The target is an NAD(P)-dependent oxidoreductase from Mycobacteriales.

Target sequence: MTFTRHSVSFLGLGDMGSVLARTAMNAGHPTLVWNRTAARTAALVEEGATAAADPAQALDADLIVVCLFDQASVHEVLDPVVHRLAGRRLVNLTTTSPNGARELARWAASHGAEYLDGGIMATPEMIATPQSAILYSGSATAFEEHRELLELWGATEFFGDDVKTGLRVAGV

Starting minibinder: MSQEEKRKLLRFLLKHERQLRGILKSMADGYADIERNSSPEAVERYLEIFFGLLPAYRATREQIRKVRAQM

In silico complex, binder last:
């Protein structure tokens, strides 16, 4: 008997995005990775991830994880491909202000995407340890259906449908 | 441990301290919004996570102090 785990893509492979992707991949999730600097995908591809050629290809996953530098970067990457967001499921782990996270939630909804906002209360080195926590708000459906994956990264807590888990800009 | 190894460790620890401090500051700054807009249970979890990070932050600061003393 073979269980197929949900596919997951990662837009952004800084220190945090890379550790999140590796953790998901090592747990058996089919893993797509994309980064503006394509060379950043090489180590994960050698470990078994698939490199997406562009952001549009990275949207072809059961869950799309966005872990970029800031909110402007999220728009720079996704605005050109907004026509492909309908029916997709986004988890934004990019550091954004609370108001910025609310704006992203409205933006995603206007394009037909489910949006789950996550505030990572951990450094990259803490991911998948008992000290790691990620606070979520937004799509309850995305949260519950992907809870098993989300729990790989740390303790999970859902704060309700109202997006409120944005962090003030702190540089991650 | 060589001086080069100590310098690399110190650079890592300083980065780690900065990231933990940033998380703690962001949670402190966001508390009023969480309290106003979340269930009592979620607020309690938020505080539990905040105070759970303090030992890691304090330990990192102590490690920095120890490494500097050996340089």
């Amino acid at each position: 008997m073979t269980f197929t785990r949900h596919s997951v893509s990662f837009l952004g492979l800084g220190d945090m995005g890379s550790v999140l992707a590796r953790t998901a991949m090592n747990a058996g999730h089919p893993t797509l990775v994309w980064n503006r600097t394509a060379a950043r995908t090489a180590a994960l591809v050698e470990e078994g991830a698939t490199a997406a050629a562009d952001p549009a290809q990275a949207l072809d996953a059961d869950l799309i994880v966005v872990c970029l530098f800031d909110q402007a970067s999220v728009h720079e990457v996704l605005d050109p491909v907004v026509h492909r967001l309908a029916g997709r499921r986004l988890v934004n782990l990019t550091t954004t202000s609370p108001n910025g996270a609310r704006e992203l939630a409205r933006w995603a909804a206007s394009h037909g995407a489910e949006y789950l906002d996550g505030g990572i209360m951990a450094t990259p080195e803490m991911i998948a340890t008992p000290q790691s926590a990620i606070l979520y708000s937004g799509s309850a459906t995305a949260f519950e259906e992907h809870r098993e994956l989300l729990e790989l990264w740390g303790a999970t807590e859902f704060f309700g449908d109202d997006v409120k888990t944005g962090l003030r800009v702190a540089g991650v | 441990m060589s001086q080069e190894e100590k310098r690399k460790l110190l650079r890592f620890l300083l980065k780690h301290e900065r990231q933990l401090r940033g998380i703690l500051k962001s949670m402190a700054d966001g508390y009023a919004d969480i309290e106003r807009n979340s269930s009592p249970e979620a607020v309690e979890r938020y505080l539990e996570i905040f105070f759970g990070l303090l030992p890691a932050y304090r330990a990192t600061r102590e490690q920095i102090r120890k490494v500097r003393a050996q340089m």

All structures and binding effects here are computed, and only experiments could confirm them.

The first trial, L20->F in the binder's first helix, is predicted to be deleterious. Leucine rests against target T123, whereas the phenylalanine variant cannot be placed reliably on the target. The rigid ring may fit this spot less well. The starting design remains the running best.

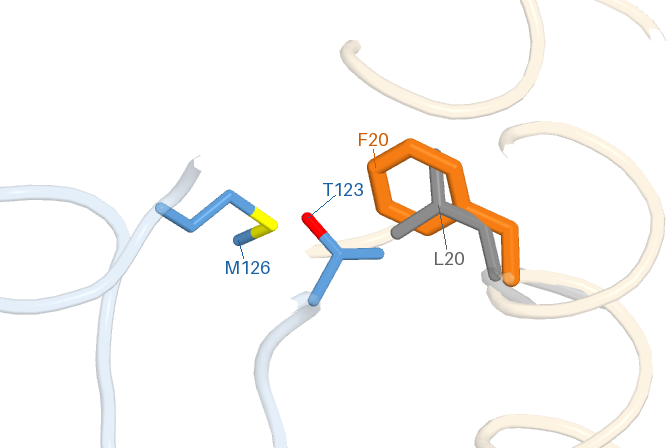
L20->F beside target T123 and M126, with the old side chain in gray, the new one in orange and target residues in blue. These views use one predicted model apiece and draw its polar contacts as dashes; the description keeps to bonds found in a majority of the models.

I49->L, in the second helix, is strongly disfavored by the calculation. Isoleucine lies against M121 and A133 on the target's strands, and with leucine the binding mode becomes uncertain. The two are isomers, so shape probably matters here as well as hydrophobicity. I49 stays.

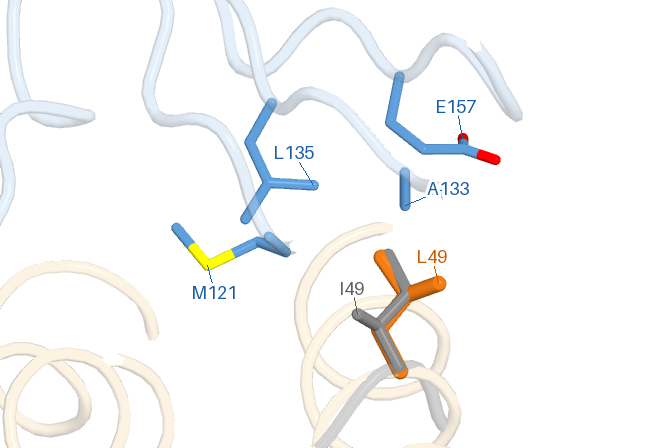
I49->L with target M121, A133, L135 and E157.

With R45->Y, also in the second helix, predicted affinity is lower. Arginine lies along target E157 and forms a salt bridge with it. Tyrosine cannot supply that charge, a plausible reason why the variant finds no dependable position. It is dropped.

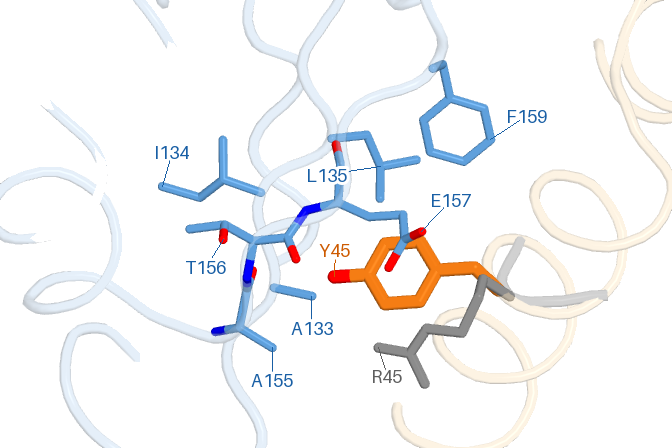
R45->Y overlaid on the earlier pose, near target L135, E157 and F159.

Combining F12->L, L20->M, M27->F and D33->W in the first helix is predicted to be very harmful. The first three original residues contact target E125, T123 and M121, respectively, while D33 forms a salt bridge with target R102. The variant has no clear binding mode and is rejected, with no way to single out a cause.

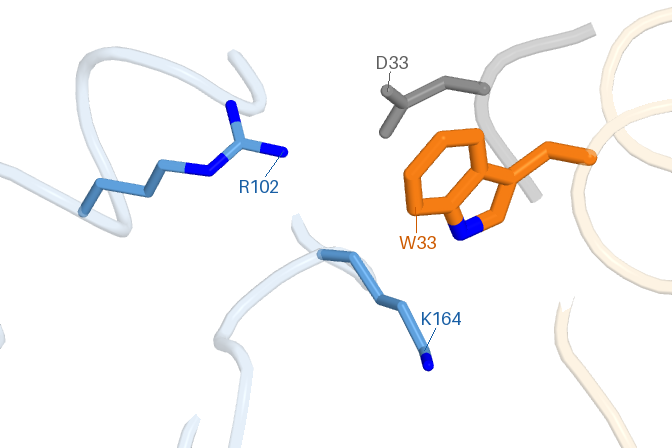
D33->W with target R102 and K164.

Next, I34->V, A42->G, R45->H and I49->A together give much lower predicted affinity. Binder I34 had touched target F159 and K164, A42 met F159, R45 paired with E157, and I49 covered M121 and A133. Every replacement is smaller, so lost packing and charge may jointly explain why the model cannot settle on a complex. None is kept.

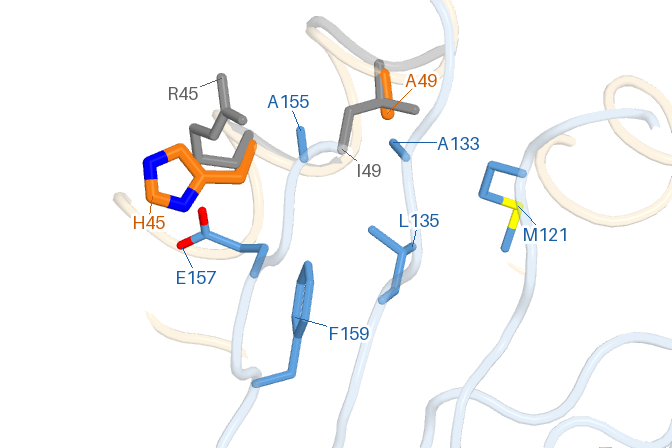
I49->A and R45->H overlaid on the earlier pose, near target M121, A133, L135 and E157.

The calculation disfavors Q19->K in the first helix. Glutamine sits against target T123, and the lysine variant's placement is unreliable. A charged side chain may suit this contact poorly, even with target E125 nearby. The running best is unchanged.

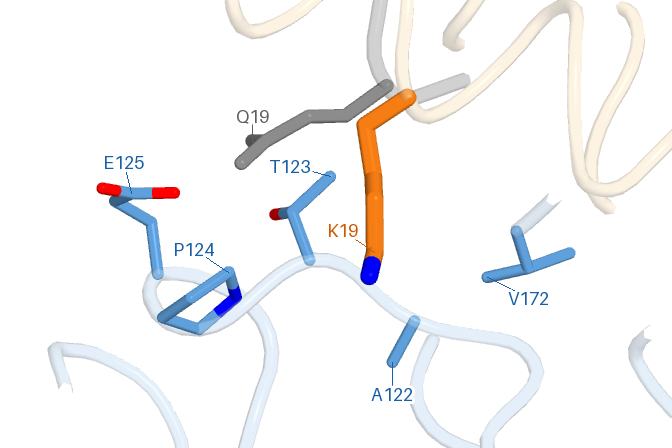
Q19->K with target T123, P124 and E125.

H16->N, one turn earlier, is predicted to be beneficial. Histidine leans on target T123 and M126, while asparagine only brushes T123 and E125. A smaller polar group may be easier to accommodate here, though the lighter contacts do not themselves explain the gain. This becomes the running best.

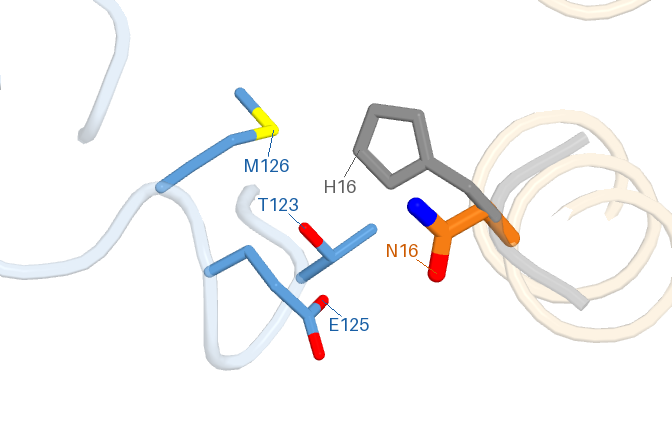
H16->N with target T123, E125 and M126.

For S38->H, in the loop between the binder's helices, predicted affinity is lower. Serine grazes target F159 and K164, and histidine makes fuller contact with F159. That added contact does not account for the loss, and serine is retained.

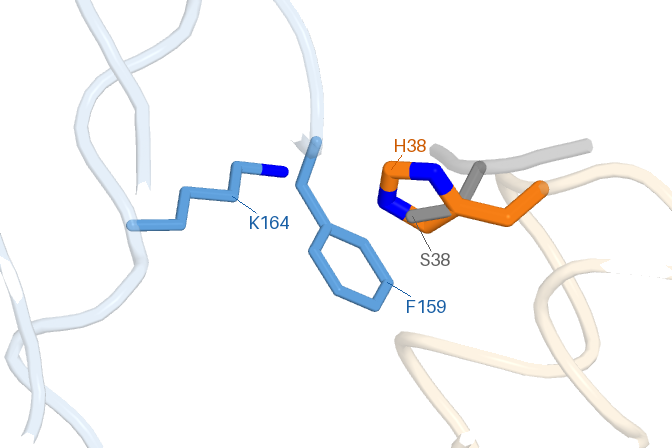
S38->H with target F159 and K164.

E41->R, early in the second helix, is favored by the calculation and carried forward. Neither side chain makes a lasting contact with the target. The charge reversal might act through longer-range electrostatics or the binder's own structure, but the contacts offer no explanation.

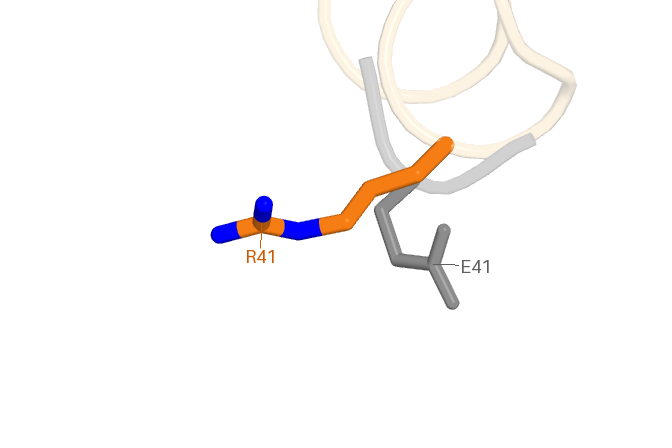
E41->R, with no target residue close enough to draw.

Pairing A42->Q with E62->A in the second helix is predicted to be helpful. Glutamine keeps alanine's contact with target F159 and adds a hydrogen bond to the backbone of target F158, which a methyl side chain cannot make. Binder position 62 stays clear of the target, and the salt bridge from binder D33 to target R102, which had lapsed, returns. Both mutations join the running best, their separate effects unknown.

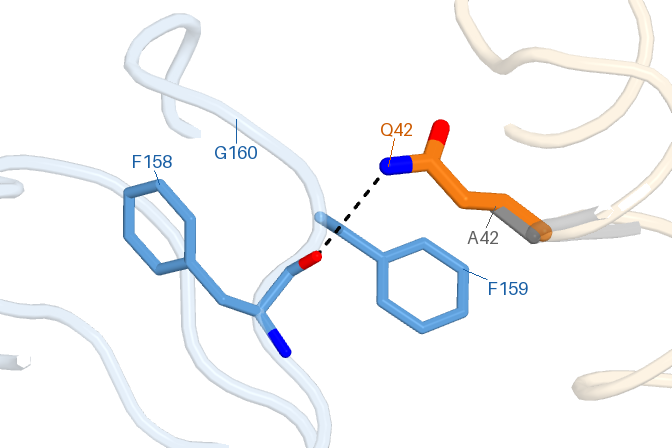
A42->Q with target F158, F159 and G160.

Predicted affinity is higher with F12->T, Q19->I, S38->H and A56->I together, and all four are kept. Threonine retains only a trace of phenylalanine's contact with target E125. Binder Q19 had come to merely skim target T123, P124 and E125, whereas isoleucine settles against T123. H38 again meets target F159, and I56 in the second helix reaches target M126 and Q131, where alanine had no steady partner.

Elsewhere, binder N16 now rests on T123 and hydrogen-bonds to E125, while the D33 salt bridge and the contacts of binder I34 and N37 with target K164 disappear. The added nonpolar packing may outweigh those losses, but no single mutation can be credited. S38->H, disfavored alone, may be either helped or offset by its companions.

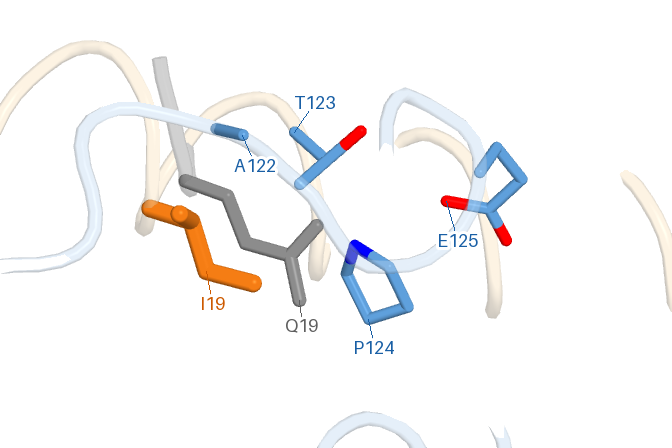
Q19->I with target A122, T123, P124 and E125.

L20->N with I23->Y is predicted to be highly deleterious and is discarded. In the first helix, L20 contacts target T123 and I23 contacts target M121 and A122. The variant cannot be positioned with any certainty, perhaps because a polar amide and a bulky ring both fit poorly where aliphatic side chains had been.

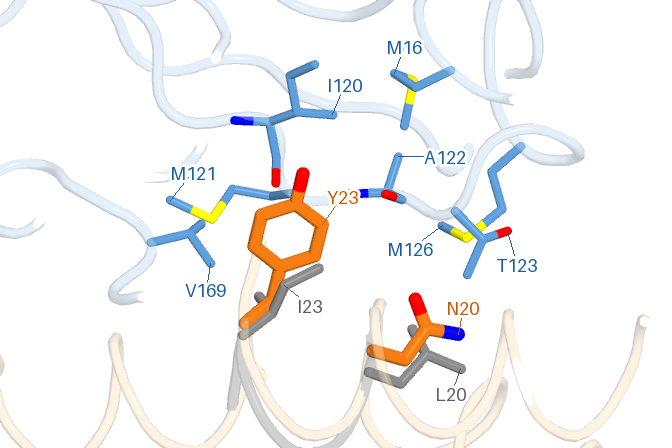
I23->Y and L20->N overlaid on the earlier pose, near target M121, A122, T123 and M126.

Q42->N with K66->E is predicted to be neutral, so the running best stands. The shorter asparagine still touches target F159 but loses the hydrogen bond to the F158 backbone, while binder H38 gains one to target T165. Binder position 66 has no steady target contact either way. The F158 bond thus seems dispensable, or its loss is compensated.

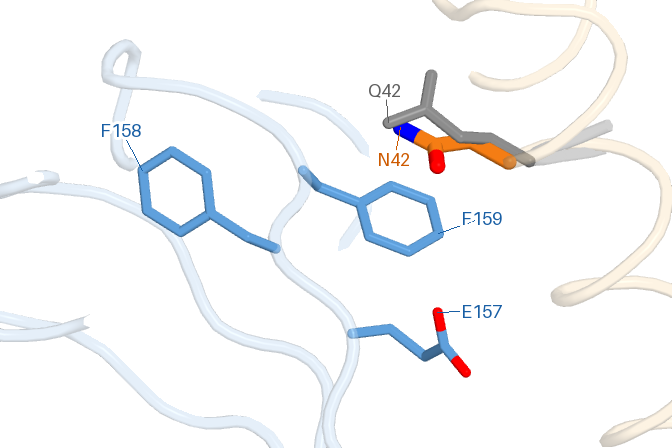
Q42->N with target E157, F158 and F159.

Predicted affinity is about the same with L53->I in the second helix. Leucine lightly touches target M121 and M126, and isoleucine does likewise while also brushing Q131. Such loose contact probably makes few demands on shape, unlike position 49. Leucine stays.

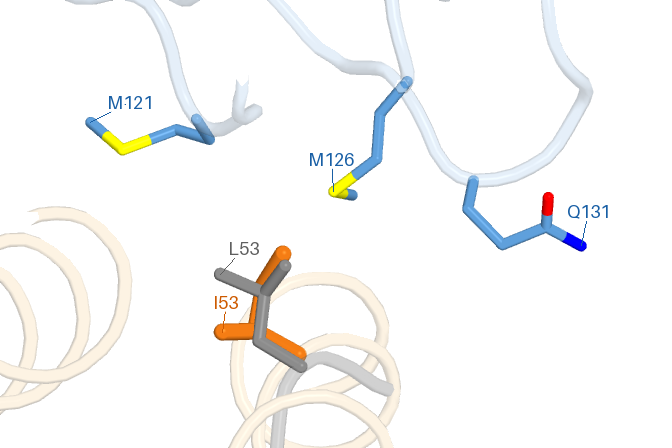
L53->I with target M121, M126 and Q131.

L9->Y, in the first helix, is predicted to be harmless but is not adopted. Neither residue engages the target steadily, which is consistent with the lack of effect.

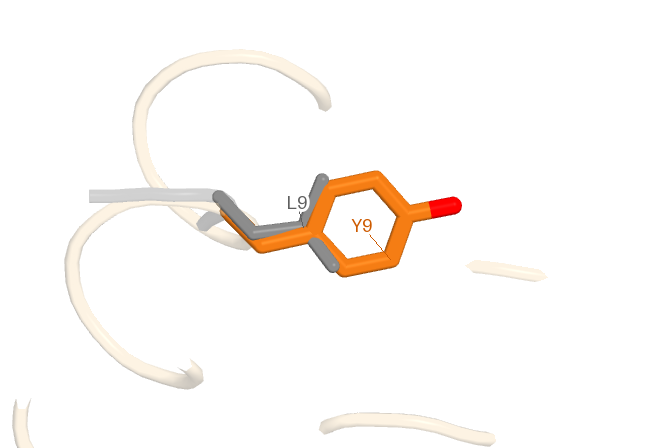
L9->Y, with no target residue close enough to draw.

The calculation strongly disfavors R45->Y combined with Y46->F. The binder adopts a different pose: Y45 has no steady partner in place of the salt bridge to target E157, and F46 lies against target M121, whereas Y46 had met L135. R45->Y was already harmful alone, so the lost charge probably contributes, but the effect of removing the Y46 hydroxyl is not isolated. Neither mutation is kept.

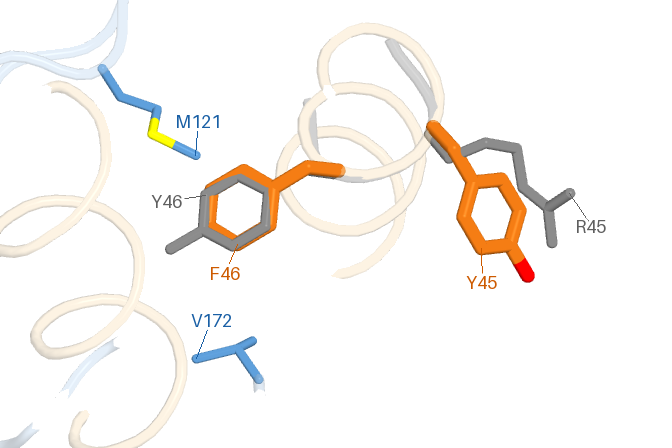
Y46->F and R45->Y with the old binder overlaid on the new pose, near target M121 and V172.

The best design overall carries F12->T, H16->N, Q19->I, S38->H, E41->R, A42->Q, A56->I and E62->A. Its predicted affinity is much higher than the starting design's, and its interface is modelled with confidence.

Final minibinder: MSQEEKRKLLRTLLKNERILRGILKSMADGYADIERNHSPRQVERYLEIFFGLLPIYRATRAQIRKVRAQM

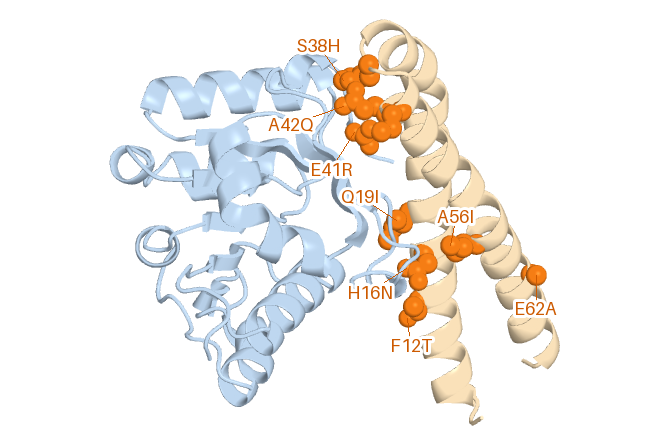
The final complex, with the target in pale blue, the binder in pale orange and side chains that differ from the start as orange spheres.

Against this target, the predictions favor a largely aliphatic surface over target M121, A122, T123 and A133, supplied by binder I19, L20, I23, M27 and I49. Single mutations support leucine at 20 and, most strongly, isoleucine at 49; the others changed to or from these residues only in combinations. Binder Y46 covers target L135, I56 extends the packing to target M126 and Q131, and I34, H38 and Q42 gather around target F159.

Among polar positions, the calculation favors arginine at 45 opposite target E157, the small amide of asparagine at 16 beside target T123 and E125, and arginine over glutamate at 41, outside the interface. Binder K15 pairs with target D15 but is untested. Positions 9 and 53 tolerate the substitutions tried, and the D33 salt bridge appears expendable. The predictions argue against phenylalanine at 20, leucine at 49, lysine at 19 and tyrosine at 45, and against combinations that shrink several interface side chains or put polar and bulky groups at 20 and 23.